# Minibinder design against a Cyanobium DUF1818 family protein

The target is a DUF1818 family protein from an unclassified Cyanobium, possibly a single domain of it.

Target sequence: MEVHEGPGWRLCLDPGRGSFPVLLGGEGWAVELQADEARALAEGCCRLADELAELADRLMPEEEVSLELERGSLWLELEGRPQAWRLRFVLTPGAAARGVEAGWSEVASQSVVAALRQGLAFRADRAWP

Starting minibinder sequence: ETVKVRVRAVIDEDGDITIYRELDVEEDGKRYSLEFVEEFSPEDIPTSREFYRALRELLRKFR

Backbone model:
Amino acid sequence: MEVHEGPGWRLCLDPGRGSFPVLLGGEGWAVELQADEARALAEGCCRLADELAELADRLMPEEEVSLELERGSLWLELEGRPQAWRLRFVLTPGAAARGVEAGWSEVASQSVVAALRQGLAFRADRAWP
Amino acid sequence: ETVKVRVRAVIDEDGDITIYRELDVEEDGKRYSLEFVEEFSPEDIPTSREFYRALRELLRKFR
């Protein structure tokens, strides 16, 4: 079990938990995720942060920016300014699963991306569910 | 005269990116809302300086 947390966010990876090996949390909310949901979210968050980094050199610091991505049942948005942005997401899984709408503060969003990158790197070698 | 520019990027399931530049301009008491649609990788789009310069020239022609 791996635990990553900070002000306004939490990520717990527990491959032994069965159908819901990932706990993800923010200010006032927490959700348990299936492995495929967590992977899609991690890859999507990292993708949006990477694309913002590519775009930011072409923007002024005061410009408003939003990036969004849809992948299966996941919708994900990064919104703000190049140096100060938030993540939020919506999961609308099938009838047997529950839906989630959640997000993080500007500070937490950047920390969450850093933690998710580590989780994805561990998955290349280790036990990301 | 006021110009607000927002950049919105939409990444589809195939990984293709569509970039929208959205503008609200106020000139001579009139307001205009414009949307430009571009399909680029982020490193290929014009910089904001280039875009604003071109926009200012365009708006000058339509006084």

All structures and outcomes here are computed predictions, not measurements.

## Glu13Leu and Pro46Ala

Applied to the starting design, our first reference, Glu13Leu with Pro46Ala is predicted to strongly disfavor binding. In the reference, binder Glu13 lies against target Arg71 and hydrogen-bonds to the Gly72 backbone, despite the like charge of nearby Glu70. Leucine cannot make that side-chain bond. Binder Pro46 has no steady target contact but may stiffen its loop. The variant cannot be placed reliably on the target, and either substitution could be responsible.

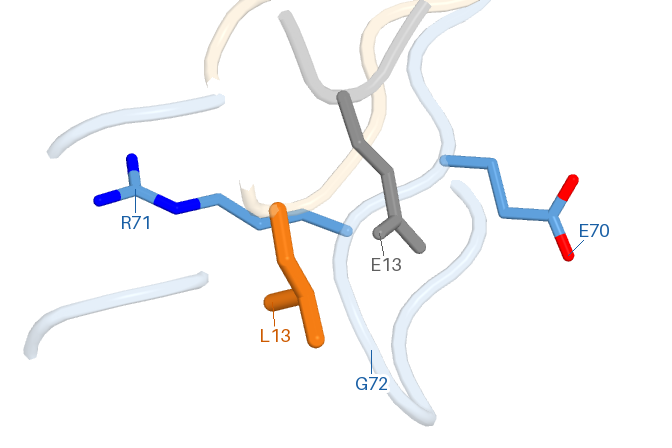
Binder Glu13Leu with target Glu70, Arg71 and Gly72; in close-ups the old side chain is gray, the new one orange and target residues blue. These views use one predicted model apiece and draw its polar contacts as dashes; some don't hold up in repeat predictions, and the text doesn't count them.

## Asp12Tyr

The binder is changed by Asp12Tyr, and the predicted result is impaired binding. Asp12, at the end of the binder's first strand, only grazes target Glu70. With the bulky tyrosine, the binding mode becomes uncertain. So slight a contact does not explain the loss.

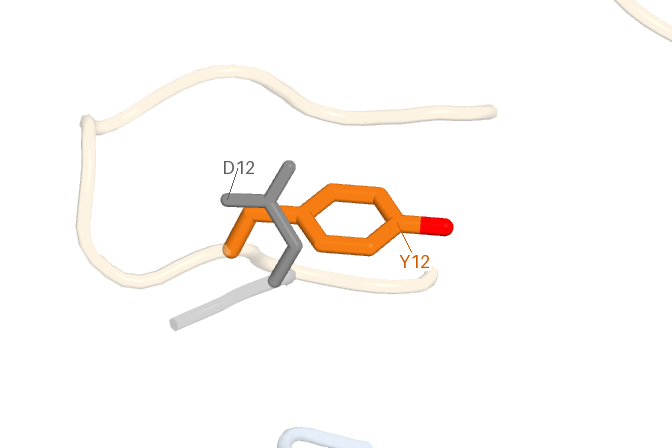
Binder Asp12Tyr, with no target residue close enough to draw.

## Ile45Leu

Versus the reference, Ile45Leu is predicted to bind better. Ile45, in a binder loop, rests on Leu55 and Arg58 of the target helix, whereas Leu45 makes a backbone hydrogen bond to Arg58. Binder Val7 also gains contact with target Val65, and binder Ser48 with target Met60. Moving the side-chain branch away from the backbone may let the loop settle more comfortably. This variant becomes the reference.

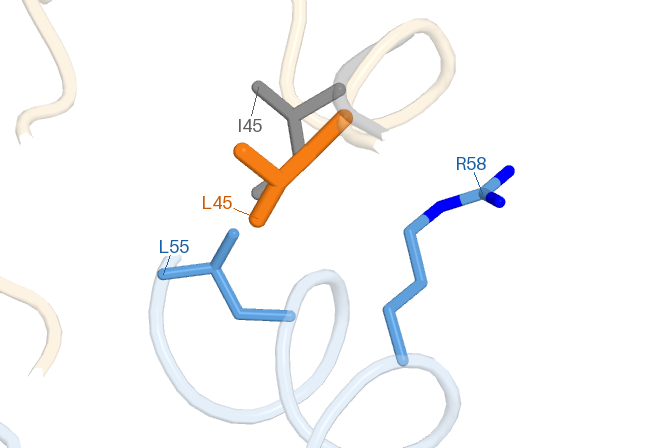
Binder Ile45Leu with target Leu55 and Arg58.

## Thr47Asp

With Thr47Asp in the binder, predicted binding worsens greatly. Thr47, in the loop just before the binder's helix, leans on target Arg58. Aspartate might seem a natural partner for arginine, yet no dependable complex emerges. Losing the threonine contact may matter in this background, though the cause is unclear.

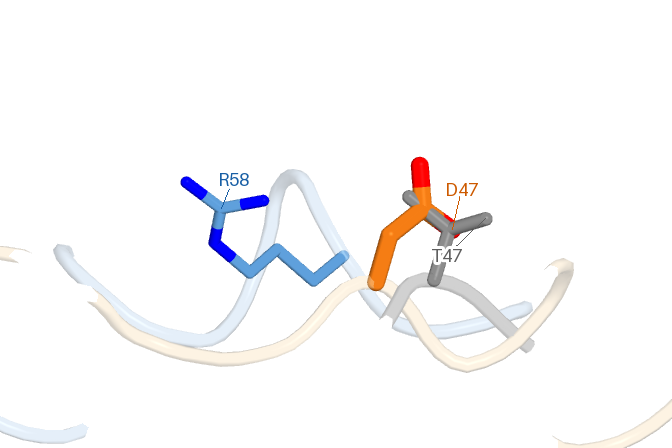
Binder Thr47Asp with target Arg58, the variant laid onto the earlier design's pose.

## Val7Ser and Glu43Gln

Applied to the reference, Val7Ser with Glu43Gln is predicted to be about neutral for binding. Binder position 7 keeps its backbone hydrogen bonds to target Glu64 and Ser66, but trades nonpolar contact with Leu59 and Val65 for a hydrogen bond to Glu63. Binder Gln43 retains the glutamate's backbone bond to target Arg58. The preserved backbone bonds may explain why so little changes. The reference stays.

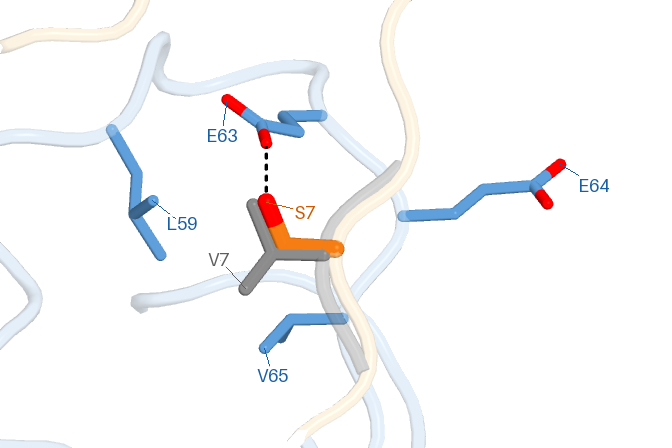
Binder Val7Ser with target Leu59, Glu63, Glu64 and Val65.

## Val5Asn and Arg8Ala

Val5Asn and Arg8Ala alter the binder's first strand, and a large impairment of binding is predicted. In the reference, Val5 touches target Glu63 and Arg8 forms a salt bridge with target Glu68. Alanine cannot form that bridge, and asparagine suits a strand less well than valine. Either could help explain why the variant finds no clear position on the target.

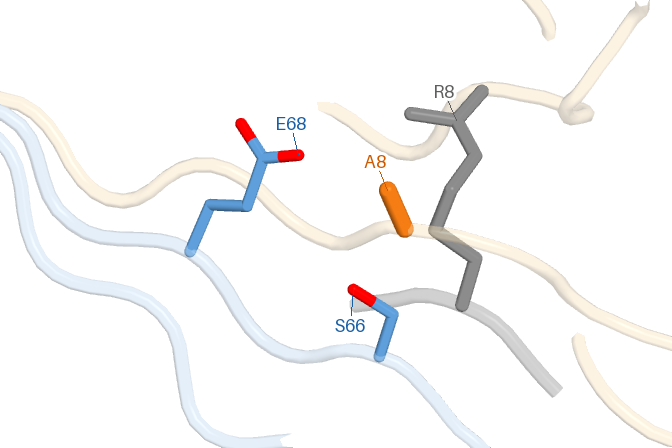
Binder Arg8Ala with target Ser66 and Glu68.

## Arg6Lys, Arg8Thr, Ile11Trp and Thr47Asp

Versus the reference, the variant with Arg6Lys, Arg8Thr, Ile11Trp and Thr47Asp is predicted to bind far worse, with no trustworthy pose. Binder Arg6 lies against target Glu64, and binder Ile11 fits against target Arg47 and Leu69, where tryptophan may be too large. Threonine at binder position 8 gives up the salt bridge to target Glu68. Thr47Asp alone already fares very poorly in this background, so the other substitutions cannot be judged individually.

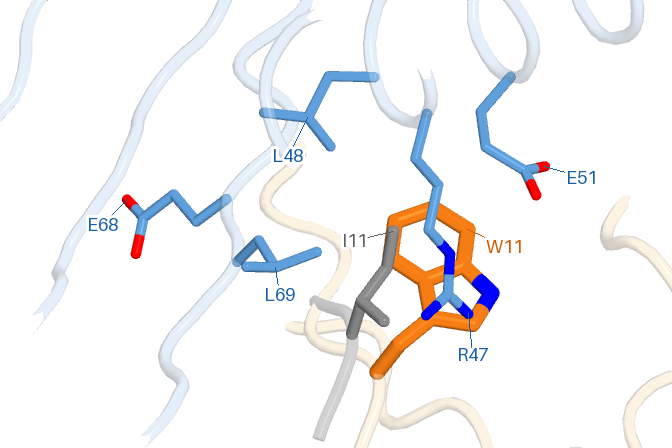
Binder Ile11Trp with target Arg47, Leu48, Glu51, Glu68 and Leu69.

## Val5Ala, Val7Glu, Arg31Pro and Ser41Pro

With Val5Ala, Val7Glu, Arg31Pro and Ser41Pro, predicted binding worsens sharply and the pose is unresolved. Alanine shortens the binder side chain touching target Glu63. Binder Glu7 would bring a charge to target Leu59 and Val65, close to acidic Glu63 and Glu64. Binder Arg31 and Ser41 have no steady target contacts, but proline could disturb the fold, especially within the third strand at position 31. These effects cannot be separated.

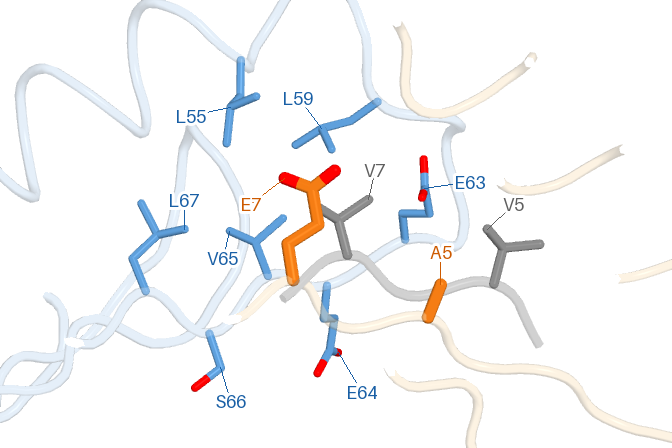
Binder Val7Glu and Val5Ala with target Leu55, Leu59 and Glu63 through Leu67.

## Val5Ala, Ala9Val, Gly15Asp and Glu43Arg

Applied together, Val5Ala, Ala9Val, Gly15Asp and Glu43Arg are predicted to favor binding. Binder Ala5 pairs its backbone with target Glu64. Binder Val9 keeps the backbone bonds to target Ser66 and Glu68 while offering more nonpolar surface to Leu67. Where binder Gly15 made only a backbone bond to target Arg47, Asp15 forms salt bridges with Arg47 and Arg71. Binder Arg43 keeps its backbone bond to target Arg58 and lies along Glu54, a better charge match than glutamate.

Elsewhere, binder Asp12, Leu45 and Tyr52 gain contacts with target Arg71, Leu55 and Glu63, respectively, while binder Val7, Ile17 and Pro42 lose some. Complementary charge and a fuller strand interface plausibly contribute, but no substitution is isolated. All four are carried into the new reference.

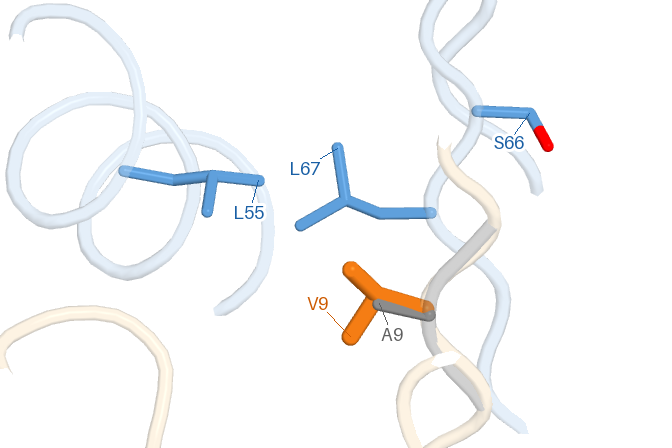
Binder Ala9Val with target Leu55, Ser66 and Leu67.

## Lys4Arg, Val7Leu, Ile17Tyr and Pro42Asn

The binder receives Lys4Arg, Val7Leu, Ile17Tyr and Pro42Asn, and the expected result is weaker binding. Binder position 4 loses its salt bridge to target Glu64, position 7 shifts from target Leu59 to Glu63, and position 42 leaves target Leu55. Binder Leu45 also loses Leu55. Binder Tyr17 adds hydrogen bonds to target Arg47 and Glu51, but the gains apparently do not offset the lost salt bridge and leucine contacts.

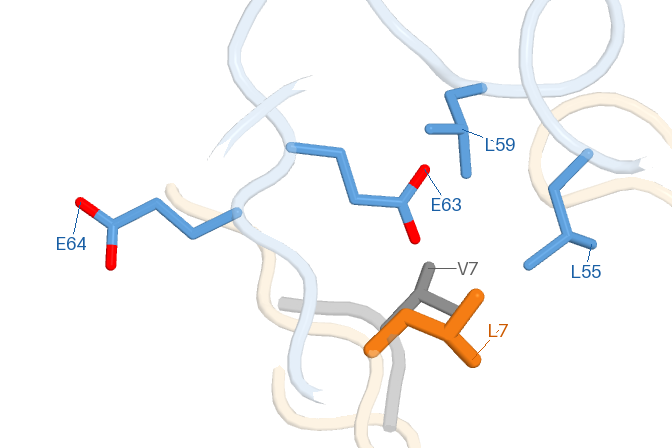
Binder Val7Leu with target Leu55, Leu59, Glu63 and Glu64.

## Val9Asp and Val10His

Versus the reference, Val9Asp with Val10His is predicted to bind far worse. Binder Val9 sits against target Leu67 in the middle of the strand pairing, and binder Val10 against target Glu68. The variant yields no convincing complex. Aspartate is a poor strand former and would put a charge against leucine, making it a likely cause, although the histidine may contribute.

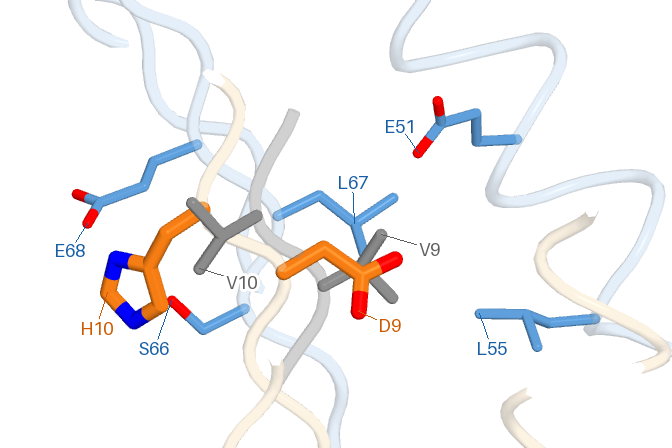
Binder Val9Asp and Val10His with target Glu51, Leu55, Ser66, Leu67 and Glu68.

## Val7Met and Arg8Lys

With Val7Met and Arg8Lys, predicted binding worsens. Binder Met7 reaches target Leu55 and Val65 as well as Leu59, and binder Lys8 forms a salt bridge with target Glu68, which Arg8 only brushes in this reference. However, binder Leu45 loses target Leu55, and binder Tyr52 loses target Met60 and Glu63. The longer methionine may displace its neighbors, so a local gain need not help the whole interface.

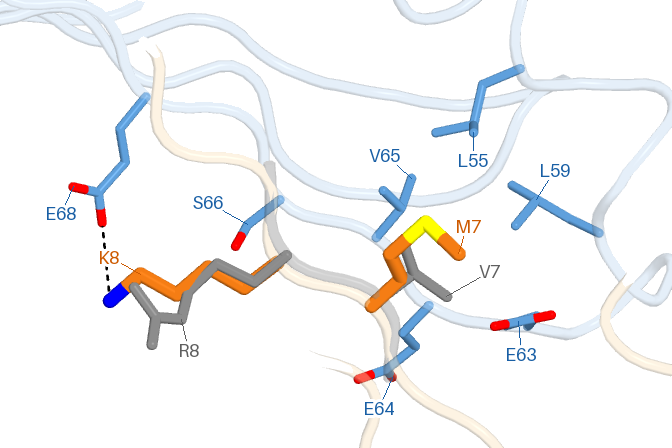
Binder Val7Met and Arg8Lys with target Leu55, Leu59, Glu63 through Ser66, and Glu68.

## Ile17Lys

Applied to the reference, Ile17Lys is predicted to disfavor binding. Ile17, in the binder's second strand, makes only glancing contact with target Arg47 and Glu51, whereas Lys17 forms a salt bridge with Glu51. Other contacts shift: binder Arg43 loses target Glu54, and binder Tyr52 loses target Met60 and Glu63. Isoleucine may support the binder's sheet in a way the new charge pair cannot replace.

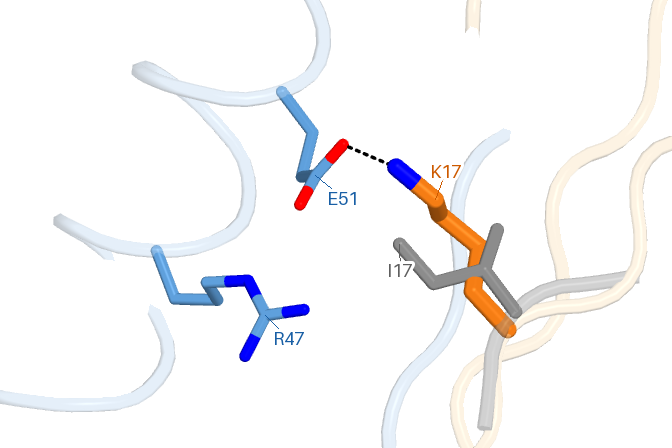
Binder Ile17Lys with target Arg47 and Glu51.

## Asp15Gly and Pro42Lys

The binder is changed by Asp15Gly and Pro42Lys, and impaired binding is predicted. Returning binder position 15 to glycine replaces the salt bridges to target Arg47 and Arg71 with a backbone bond to Arg47. Nearby binder residues 11 to 13 lose contacts with target Glu70 and Arg71. Binder Lys42 exchanges proline's contact with target Leu55 for salt bridges to Glu51 and Glu54. The pattern suggests that Asp15 anchors this end of the interface, though it is not tested alone.

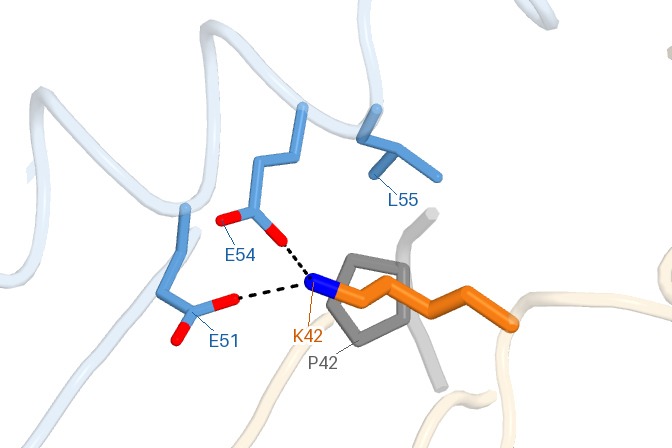
Binder Pro42Lys with target Glu51, Glu54 and Leu55.

## Glu22Ile and Thr47Asp

Versus the reference, Glu22Ile with Thr47Asp is predicted to bind better. Neither residue at binder position 22 has steady target contact, and binder Asp47 only skims target Asp57 and Arg58. Binder Ala5 gains target Glu63 and binder Arg49 gains target Met60, while binder Tyr52 loses its bond to Glu63.

These contacts do not clearly explain the gain. Isoleucine may stabilize the binder's second strand. Given its earlier results, the effect of Thr47Asp appears to depend on the surrounding sequence. Both substitutions enter the new reference.

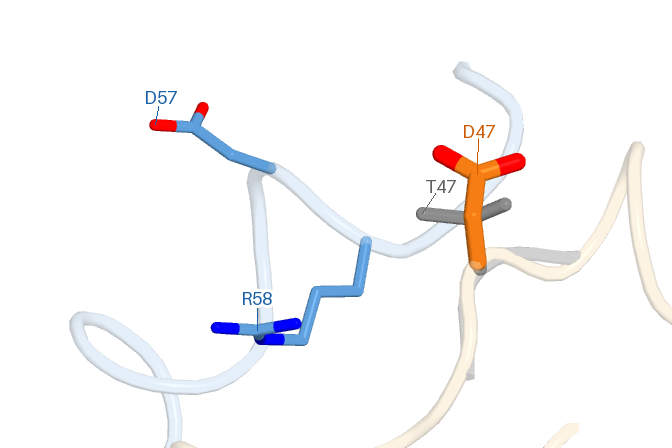
Binder Thr47Asp with target Asp57 and Arg58.

## Tyr32Val and Asp44Glu

With Tyr32Val and Asp44Glu, predicted binding worsens. Binder position 32, in the third strand, has no steady target contact before or after, and position 44 stays at the fringe of target Arg58. Binder Arg43 even gains a salt bridge with target Glu54. The contacts leave the decline unexplained, though removing the aromatic ring may weaken the binder's own packing.

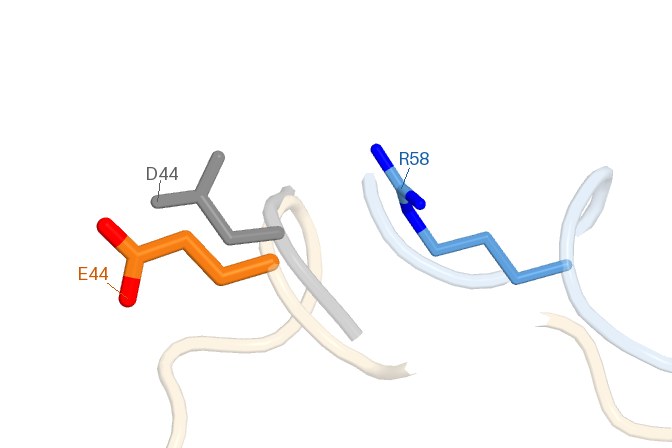
Binder Asp44Glu with target Arg58.

## Ile17Lys and Arg31Thr

Applied to the reference, Ile17Lys with Arg31Thr is predicted to strongly disfavor binding, leaving the pose in doubt. Binder Ile17 is only marginally in contact with target Arg47 and Glu51, and binder Arg31 has no steady target partner. The result agrees with the earlier Ile17Lys loss, but its larger size could reflect Arg31Thr or the changed background.

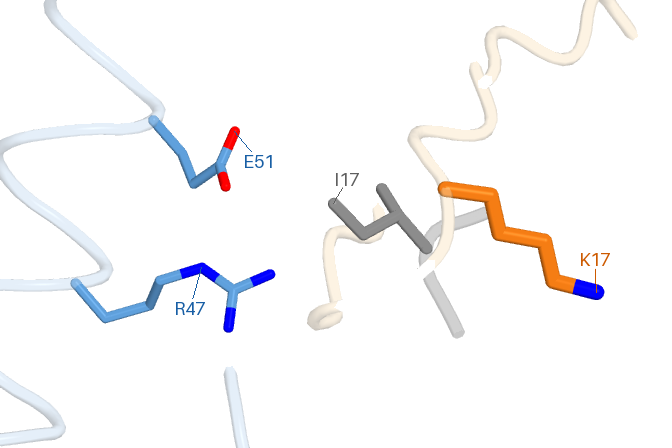
Binder Ile17Lys with target Arg47 and Glu51, the variant laid onto the earlier design's pose.

## Leu34Ala

The binder is changed by Leu34Ala, and the prediction is weaker binding. Neither side chain at this third-strand position steadily touches the target. Even so, binder Ala5 loses its contact with target Glu63 and its backbone pairing with Glu64, while binder Leu45 and Tyr52 gain target Arg58 and Glu63, respectively. Leu34 may support the fold that positions the first strand.

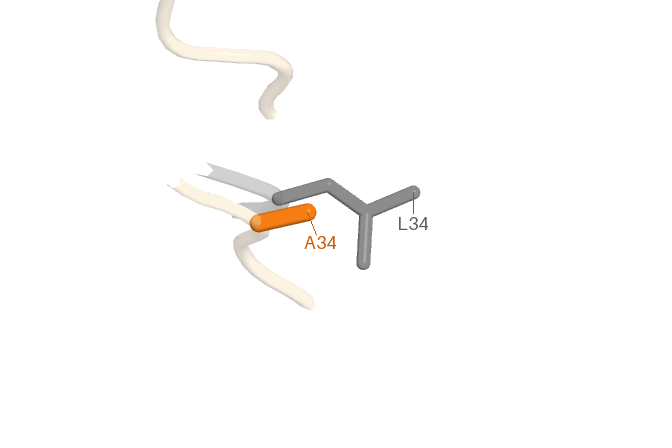
Binder Leu34Ala, with no target residue close enough to draw.

## Best design overall

The best design carries Val5Ala, Ala9Val, Gly15Asp, Glu22Ile, Glu43Arg, Ile45Leu and Thr47Asp. It is predicted to bind far better than the starting design, with a confidently modelled interface.

Final sequence: ETVKARVRVVIDEDDDITIYRILDVEEDGKRYSLEFVEEFSPRDLPDSREFYRALRELLRKFR

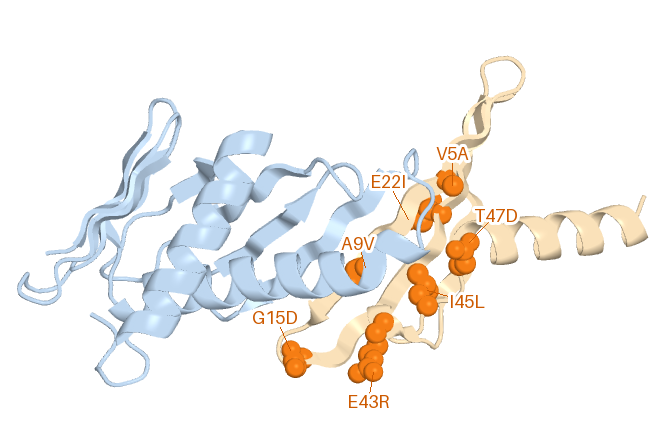
The final complex, with the target pale blue, the binder pale orange and side chains that differ from the start as orange spheres.

## What the target wants from a binder

The predictions favor a binder strand that pairs with the backbone of target Glu64, Ser66 and Glu68. Compact side chains suit it: alanine at binder position 5, valine at 7 and 9 against target Leu59 and Leu67, and isoleucine at 11 against target Arg47 and Leu69. Serine at 7 appears tolerable. Binder Arg6 and Arg8 complement target Glu64 and Glu68, while binder Glu13 and Asp15 suit the basic end, where Asp15 bridges target Arg47 and Arg71.

Along the target helix, the predictions favor binder Pro42 and Leu45 against Leu55, and binder Arg43 beside Glu54, with backbone bonds from binder positions 43, 45 and 48 to target Arg58. Binder Ser48, Arg49 and Tyr52 cover target Met60.

The predictions argue against Asp12Tyr, Ile17Lys and Leu34Ala, each unfavorable alone despite little or no original target contact. With less certainty, because they come from combined substitutions, they also discourage acidic residues at binder positions 7 and 9, larger ones at 7 and 11, and giving up the leucine contacts to gain salt bridges.